Side-chain swaps in a minibinder against a DUF1987 domain-containing protein

The target was a DUF1987 domain-containing protein from Bacteroidota, possibly a single domain of a longer chain. Its site was a helical surface bearing both aromatic and charged side chains, approached mainly by helix 3 of an 84-residue minibinder.

Target sequence: MDVLSIKGTSQYPEVLLNKKKGSLEFSGNSLPEDAKGFFEPIIDWINDYIQSPCEQTTISFRMIYYNTPSSKIIFQLLKKFEGIQKNEQSKVLVHWYYADDDIDMREAGGDYSENVKIPFKLIAYKE

Starting binder: MTRREARRLLRSGPIRPLVDRVVQAFPENPDDMDYIILLGQRALRRYLKRRGYSEESQRLILKAFIEELQRAKREVERAFRARQ

Predicted complex (target, then binder):
Amino acid sequence: MDVLSIKGTSQYPEVLLNKKKGSLEFSGNSLPEDAKGFFEPIIDWINDYIQSPCEQTTISFRMIYYNTPSSKIIFQLLKKFEGIQKNEQSKVLVHWYYADDDIDMREAGGDYSENVKIPFKLIAYKE
Amino acid sequence: MTRREARRLLRSGPIRPLVDRVVQAFPENPDDMDYIILLGQRALRRYLKRRGYSEESQRLILKAFIEELQRAKREVERAFRARQ
Repeated sequence: MDVLSIKGTSQYPEVLLNKKKGSLEFSGNSLPEDAKGFFEPIIDWINDYIQSPCEQTTISFRMIYYNTPSSKIIFQLLKKFEGIQKNEQSKVLVHWYYADDDIDMREAGGDYSENVKIPFKLIAYKE
Repeated sequence: MTRREARRLLRSGPIRPLVDRVVQAFPENPDDMDYIILLGQRALRRYLKRRGYSEESQRLILKAFIEELQRAKREVERAFRARQ
């Protein structure tokens, strides 16, 4: 099956991408020294997925922290999914999780949602 | 604060230089323009917090900022195409 799974560490996010479910999940910390190198297989998977996406695509972020290079790559990934939403190839929804006391993470999700035409759900959770 | 008041803040006063700097930084690629707008939005939020604006006022000013910069983006995109 076309499932990409990367185990998370203190510096790299946990990633679970499932083509058959139309589900992309990112969680934890993203502090890669070489962000382009780390995200390359994820981007390749996404480029293949968007050729024949599911009718519905759900992208979930449950990030604790991510550095500036990771922030830019997250934006670039979202723009790819904006494209398939705009072309009506898939109904895309982003679930953006944030710890209820992490105002910065809530605002980051809001800022992304203001800059891409994909519906976001900003979902608070208690630690 | 009203939406009209928020838009007025973007046209004159201390927020205007940030608007101008974002537009001047626009690259040719529209997706990269959107990223520059995102960076400007984050900078404006930090400024508004330091100045003590309420959360509601911040939301209105930031919304007006995005609307203004999306308008500027469309104008810059047209200018790039006209030179081709």

All structures and effects on binding were inferred by computation, and none was measured. Each trial made two swaps in the incumbent, the best design up to that point, and was compared with it.

Trial 1 combined Y35Q and R42E. Binder Tyr35 had rested on target Lys72 and Phe75, and Arg42 had hydrogen-bonded to target Ser71. The predicted call: far worse. The variant could not be placed reliably on the target. Glutamine gave up an aromatic surface and glutamate would have brought negative charge near target Asp111, so either may have contributed.

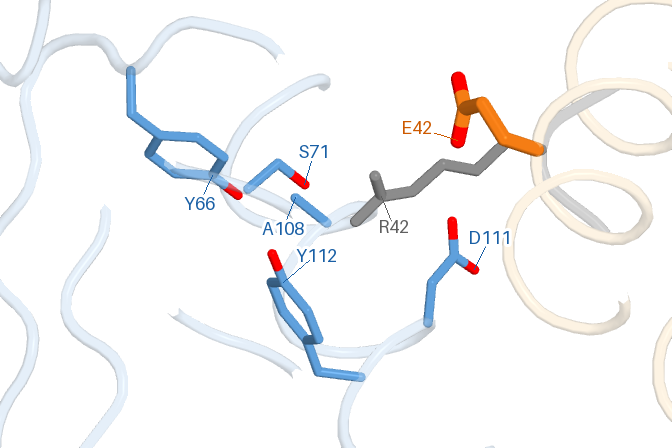
R42E, overlaid on the incumbent's pose, near target Ser71, Asp111 and Tyr112, with the old side chain gray, the new one orange and target residues blue. Throughout, dashed lines are the polar contacts of just the one model drawn; the text counts only contacts that most of the models share.

Trial 2 made D34E and R45I. Binder Asp34 had touched target Phe75 and paired with Lys79, while Arg45 had formed salt bridges with target Glu107 and Asp111. So edited, the binder was predicted to bind much less strongly. No dependable arrangement of the complex emerged. Isoleucine could not complement those target acids, although the longer acid at 34 may also have fitted poorly.

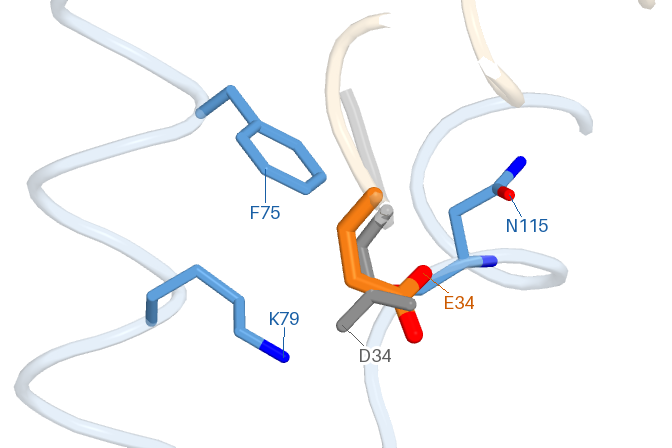
D34E, overlaid on the incumbent's pose, with target Phe75, Lys79 and Asn115.

Trial 3 paired D34E with R45G, altering the same contacts with target Phe75, Lys79, Glu107 and Asp111. The swaps appeared to impair predicted binding severely. The binder's position was again uncertain. Glycine removed the charge and may have loosened the helix, but because both trials included D34E, the loss of Arg45 was not isolated.

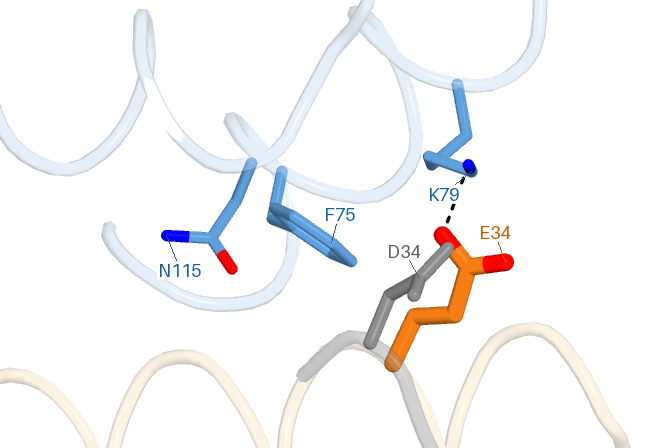
D34E with target Phe75, Lys79 and Asn115.

Trial 4 made R16G and Y35W. Binder Arg16, in helix 2, had no persistent partner on the target, whereas Tyr35 lay against target Lys72 and Phe75. The variant was modelled to engage the target about as tightly as the incumbent, which was retained. Trp35 kept the tyrosine's contacts and reached target Ser71, suggesting room for a larger ring, while Gly16 stayed out of contact.

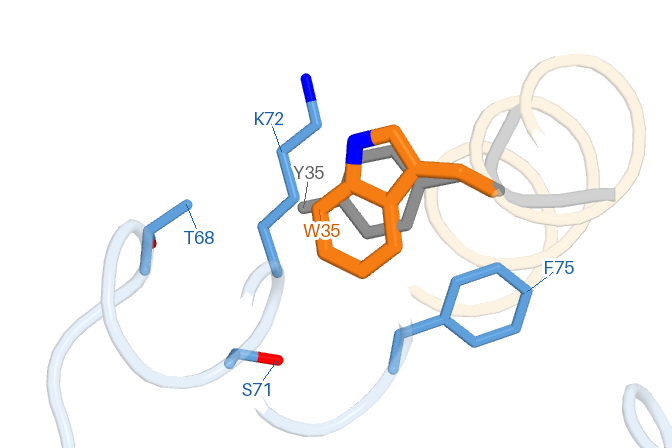
Y35W with target Thr68, Ser71, Lys72 and Phe75.

Trial 5 combined I37H and R42M. Binder Ile37 had grazed target Asn115, and Arg42 had hydrogen-bonded to target Ser71. The computed call: worse. His37 still only grazed Asn115, and Met42 settled against target Asp111. Binder Lys49 gained a salt bridge to target Asp104, but Asp31 lost its hold on target Lys79 and Gln41 its hydrogen bond to Asp111. These scattered changes suggested a less favorable seating of the helix.

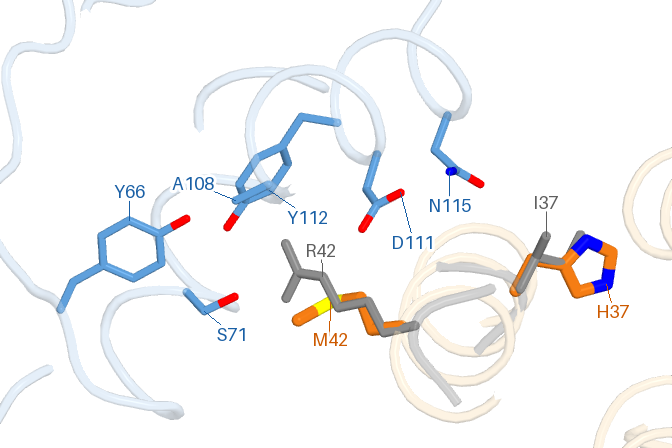
R42M and I37H with target Ser71, Asp111, Tyr112 and Asn115.

Trial 6 made Y35N and Q41F. Binder Tyr35 had covered target Lys72 and Phe75, and Gln41 had hydrogen-bonded to target Asp111 and Asn115. With these swaps, binding was expected to be far weaker. No trustworthy placement was found. Asparagine was probably too small to replace the ring, and phenylalanine could not supply the amide's hydrogen bonds.

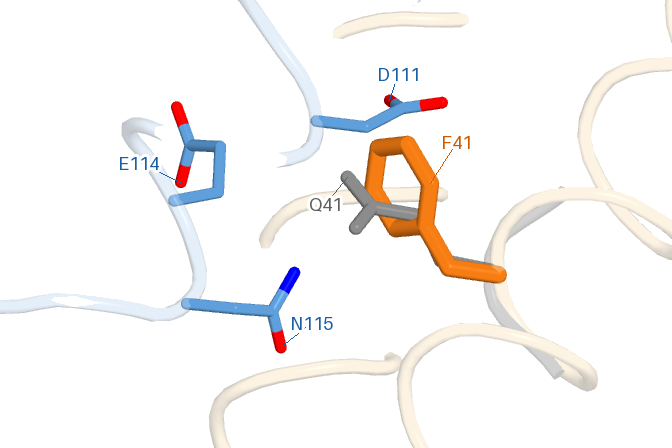
Q41F, overlaid on the incumbent's pose, with target Asp111, Glu114 and Asn115.

Trial 7 introduced R45Y and K49Y. Both original binder residues had formed salt bridges with target Glu107, and Arg45 also with Asp111. The pair appeared to weaken modelled binding greatly. The complex had no well-defined geometry, plausibly because neutral rings left this acidic patch without its positive partners.

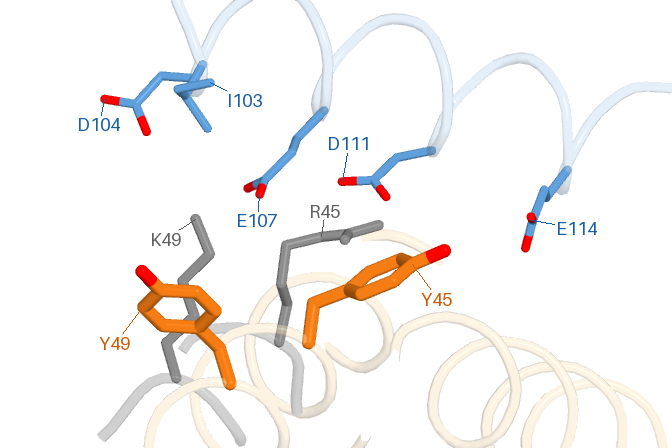
R45Y and K49Y with target Asp104, Glu107 and Asp111.

Trial 8 made L38F and E55R. Binder Leu38 had nestled among target Phe75, Asp111, Tyr112 and Asn115, while Glu55, in helix 4, paired with target Arg106 but lay near the like-charged Glu107. The variant was predicted to engage about as tightly as the incumbent and was not adopted. Phe38 kept the leucine's partners, and Arg55 faced the positive Arg106. Binder Gln41 gained a hydrogen bond to target Glu114 and Lys49 a salt bridge to target Asp104, while Arg42 let go of Ser71. Gains and losses may have cancelled.

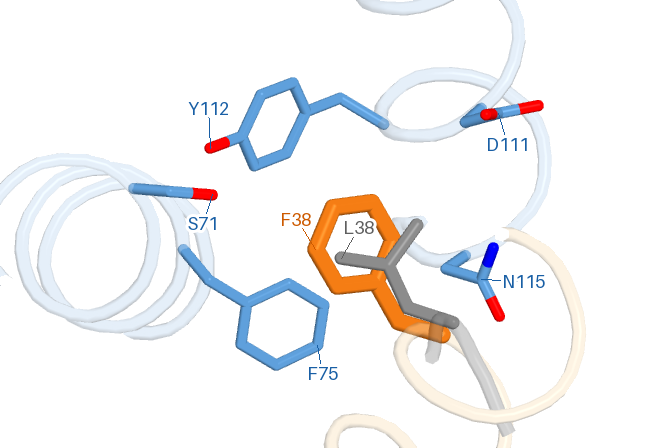
L38F with target Phe75, Asp111, Tyr112 and Asn115.

Trial 9 combined Q41E and E55D. Binder Gln41 had hydrogen-bonded to target Asp111 and Asn115, and Glu55 had paired with target Arg106. The predicted call: far worse. The binder found no reliable position. Glutamate at 41 would have exchanged a hydrogen-bond donor for a negative charge beside target Asp111 and Glu114, a likely source of repulsion, though the shorter acid at 55 could have contributed.

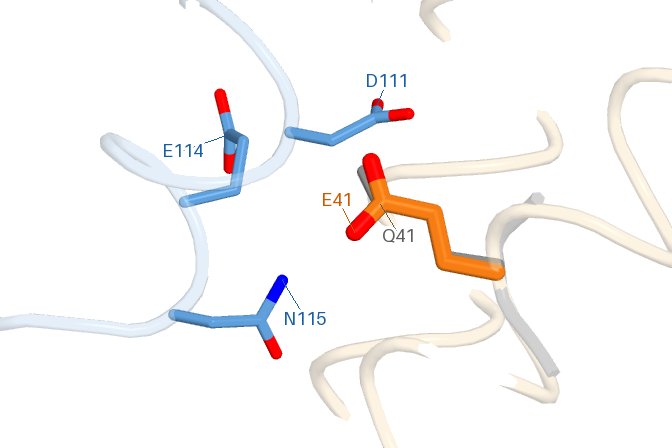
Q41E, overlaid on the incumbent's pose, with target Asp111, Glu114 and Asn115.

Trial 10 made D32E and I66R. Binder Asp32 had made no lasting target contact, and Ile66, in helix 4, had only brushed target Glu114 and Asn115. Edited in this way, the binder was expected to bind more strongly, and it became the incumbent. Glu32 formed a salt bridge with target Lys72, Arg66 lay against Glu114 and paired with its charge, and Gln41 added a hydrogen bond to Glu114. Both longer side chains apparently reached opposite charges at the rim of the site, and their shares could not be separated.

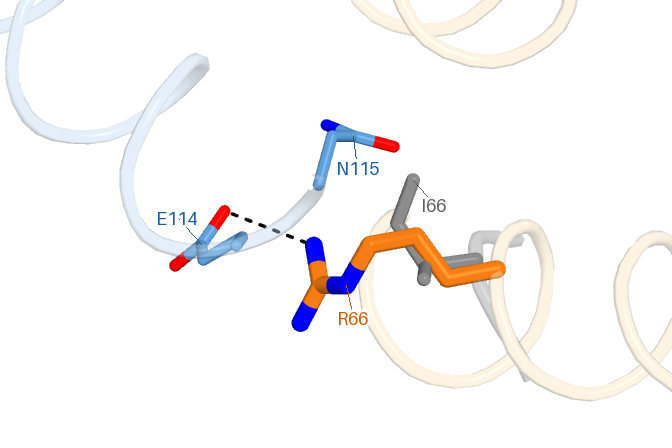
I66R with target Glu114 and Asn115.

Trial 11 combined Y35W and R42F. Binder Tyr35 had rested on target Lys72 and Phe75, and Arg42 had hydrogen-bonded to target Ser71. The swaps appeared to improve predicted binding, and both were carried forward. Trp35 extended to Ser71, and Phe42 lay against target Asp111 and Tyr112. Binder Asp31 was no longer near target Glu82, although Glu55 was again close to Glu107. The rings probably covered the site more fully. The neutral result with Y35W in trial 4 pointed toward Phe42, but the backgrounds differed and the rings may have cooperated.

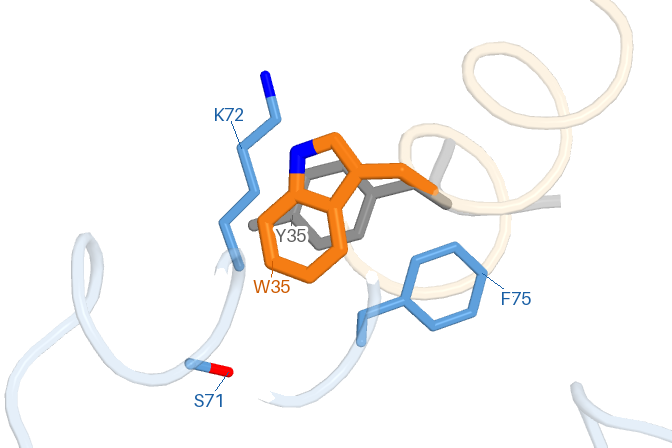
Y35W with target Ser71, Lys72 and Phe75.

Trial 12 made E32H and Q41H. Binder Glu32 had paired with target Lys72, and Gln41 had hydrogen-bonded to target Asp111, Glu114 and Asn115. The variant was modelled to engage less tightly than the incumbent. His32 lost contact, and His41 kept the bonds to Asp111 and Asn115 but not Glu114. The salt bridge from binder Asp31 to Lys79 also went, as did the contacts of Leu38 with Asp111 and Phe42 with Tyr112. Losing polar anchors may have loosened the neighboring packing.

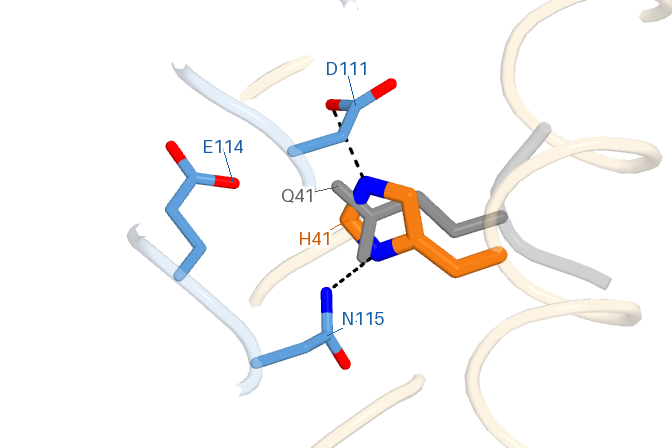
Q41H with target Asp111, Glu114 and Asn115.

Trial 13 introduced R11G in helix 1 and S57D in helix 4, where neither original residue had a regular target partner. The computed call: no real difference, so the incumbent stood. The new residues also stayed clear of the target, which probably explained the tolerance.

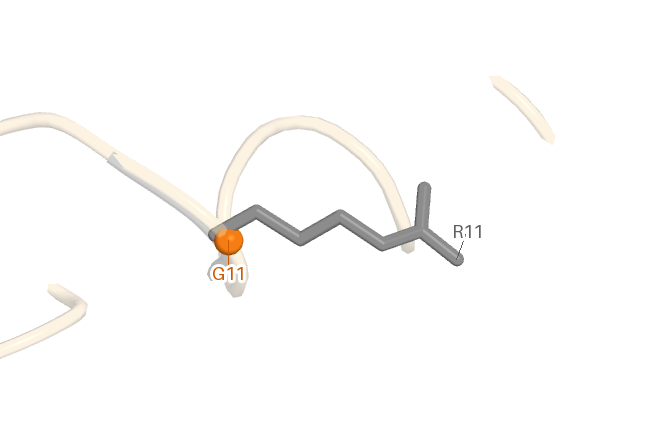
R11G, with no target residue near enough to be drawn.

Trial 14 made L9K and R59Q, replacing binder residues in helices 1 and 4 that had no sustained contact with the target. So edited, the binder was predicted to bind about as strongly, and the swaps were not kept. Lys9 stayed out of contact and Gln59 skimmed target Glu114. Binder Arg45 lost its salt bridge to Glu107, suggesting that this particular pairing was dispensable.

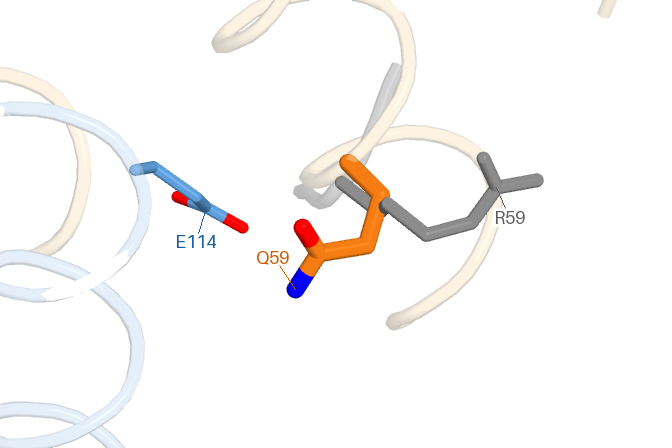
R59Q with target Glu114.

Trial 15 combined R3K and R78A, at binder positions that had not consistently touched the target. The swaps appeared to have little effect on modelled binding, and the incumbent remained. Neither replacement gained a contact, as expected of residues outside the interface.

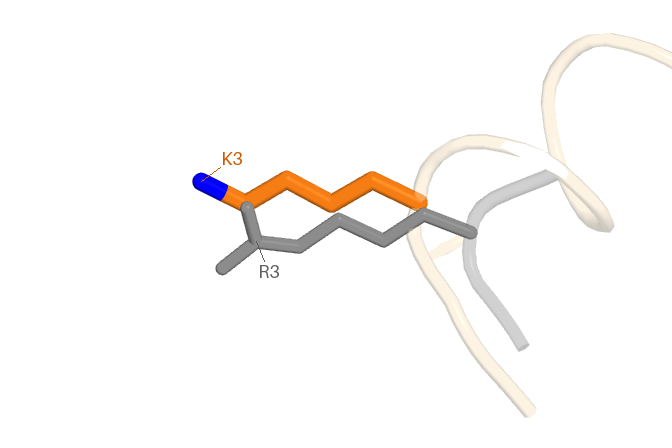
R3K, with no target residue near enough to be drawn.

Trial 16 made D31P and E75V. Binder Asp31 had formed a salt bridge with target Lys79, while binder Glu75 had no stable target contact. The variant was predicted to engage far less tightly than the incumbent. Pro31 merely brushed target Phe75, Val75 remained out of contact, and Arg45 leaned on target Asp111 while losing its salt bridge to Glu107. Proline gave up the contact with Lys79 and may have distorted helix 3, although valine could also have destabilized helix 4.

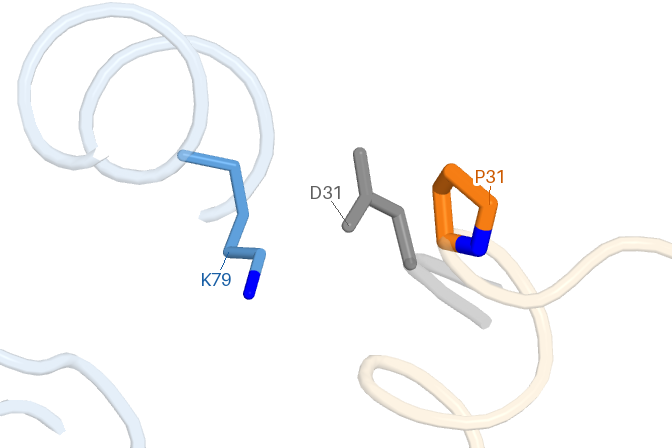
D31P with target Lys79.

Trial 17 combined L38V and F42H. Binder Leu38 had contacted target Phe75, Asp111, Tyr112 and Asn115, and Phe42 had lain against Asp111 and Tyr112. The predicted call: far worse. Val38 reached only Phe75 and Asn115, and His42 scarcely met Asp111. The links from binder Asp31, Gln41 and Lys49 to target Lys79, Glu114 and Asp104, respectively, also disappeared. A shorter side chain and a more polar ring probably left the center underfilled, with neither touching Tyr112.

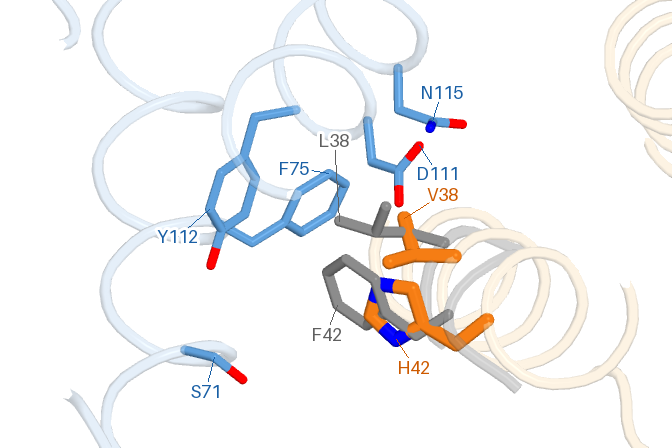
L38V and F42H with target Phe75, Asp111, Tyr112 and Asn115.

Trial 18 made D31E and F65Y. Binder Asp31 had paired with target Lys79, and Phe65, in helix 4, had no enduring target contact. With these swaps the binder was expected to bind more strongly, and it replaced the incumbent. Glu31 lay against Lys79 without a salt bridge, Tyr65 stayed out of contact, and Arg45 lost its salt bridge to Glu107. The contacts did not explain the gain.

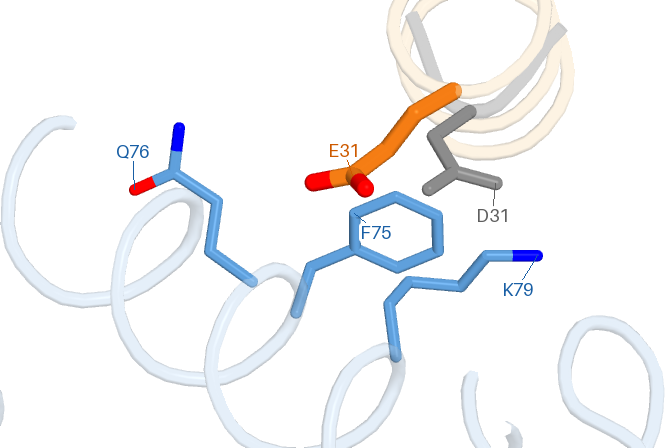
D31E with target Phe75, Gln76 and Lys79.

Trial 19 introduced K49L and R66K. Binder Lys49 had formed salt bridges with target Asp104 and Glu107, and Arg66 had both rested on and paired with target Glu114. The swaps appeared to impair predicted binding. Leu49 only grazed Asp104, and Lys66 hydrogen-bonded to the backbone of Glu114 instead of pairing with its side chain. Binder Arg45 regained its salt bridge to Glu107, apparently too little to offset the lost charge pairs.

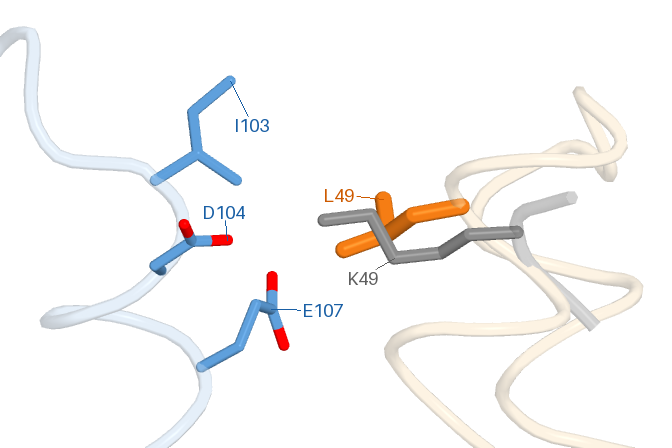
K49L with target Ile103, Asp104 and Glu107.

The best design overall was that of trial 18, carrying D31E, D32E, Y35W, R42F, F65Y and I66R. It was predicted to bind far better than the starting binder, with a confidently modelled interface.

Final binder: MTRREARRLLRSGPIRPLVDRVVQAFPENPEEMDWIILLGQFALRRYLKRRGYSEESQRLILKAYREELQRAKREVERAFRARQ

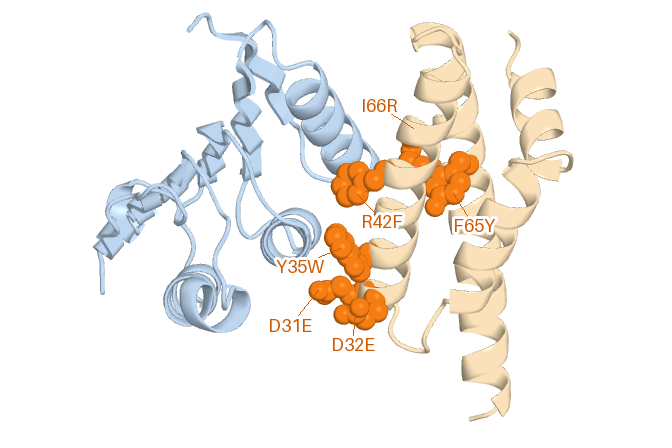
The final complex, with the target pale blue, the binder pale orange and side chains differing from the start as orange spheres.

Taken together, the predictions favored a bulky, largely nonpolar center on binder helix 3, flanked by complementary charges. The center called for an aromatic ring at 35 against target Lys72 and Phe75, leucine or perhaps phenylalanine at 38, and phenylalanine at 42 against target Tyr112. Beside it, glutamine at 41 suited target Asp111, Glu114 and Asn115. On one flank, binder Glu31, Glu32 and Asp34 faced target Lys72 and Lys79. On the other, Arg45, Lys49 and Arg66 met target Asp111, Asp104, Glu107 and Glu114, while Glu55 paired with target Arg106. The swaps tried away from the interface at 3, 9, 11, 16, 57 and 78 made little apparent difference.

Because every swap came with a partner, the cautions remained inferences. The predictions disfavored small or polar replacements at 35 and 38, flexible or polar alternatives to the ring at 42, acids at 41 or 42, rings at 41, proline at 31, and loss of positive charge at 45 or 49.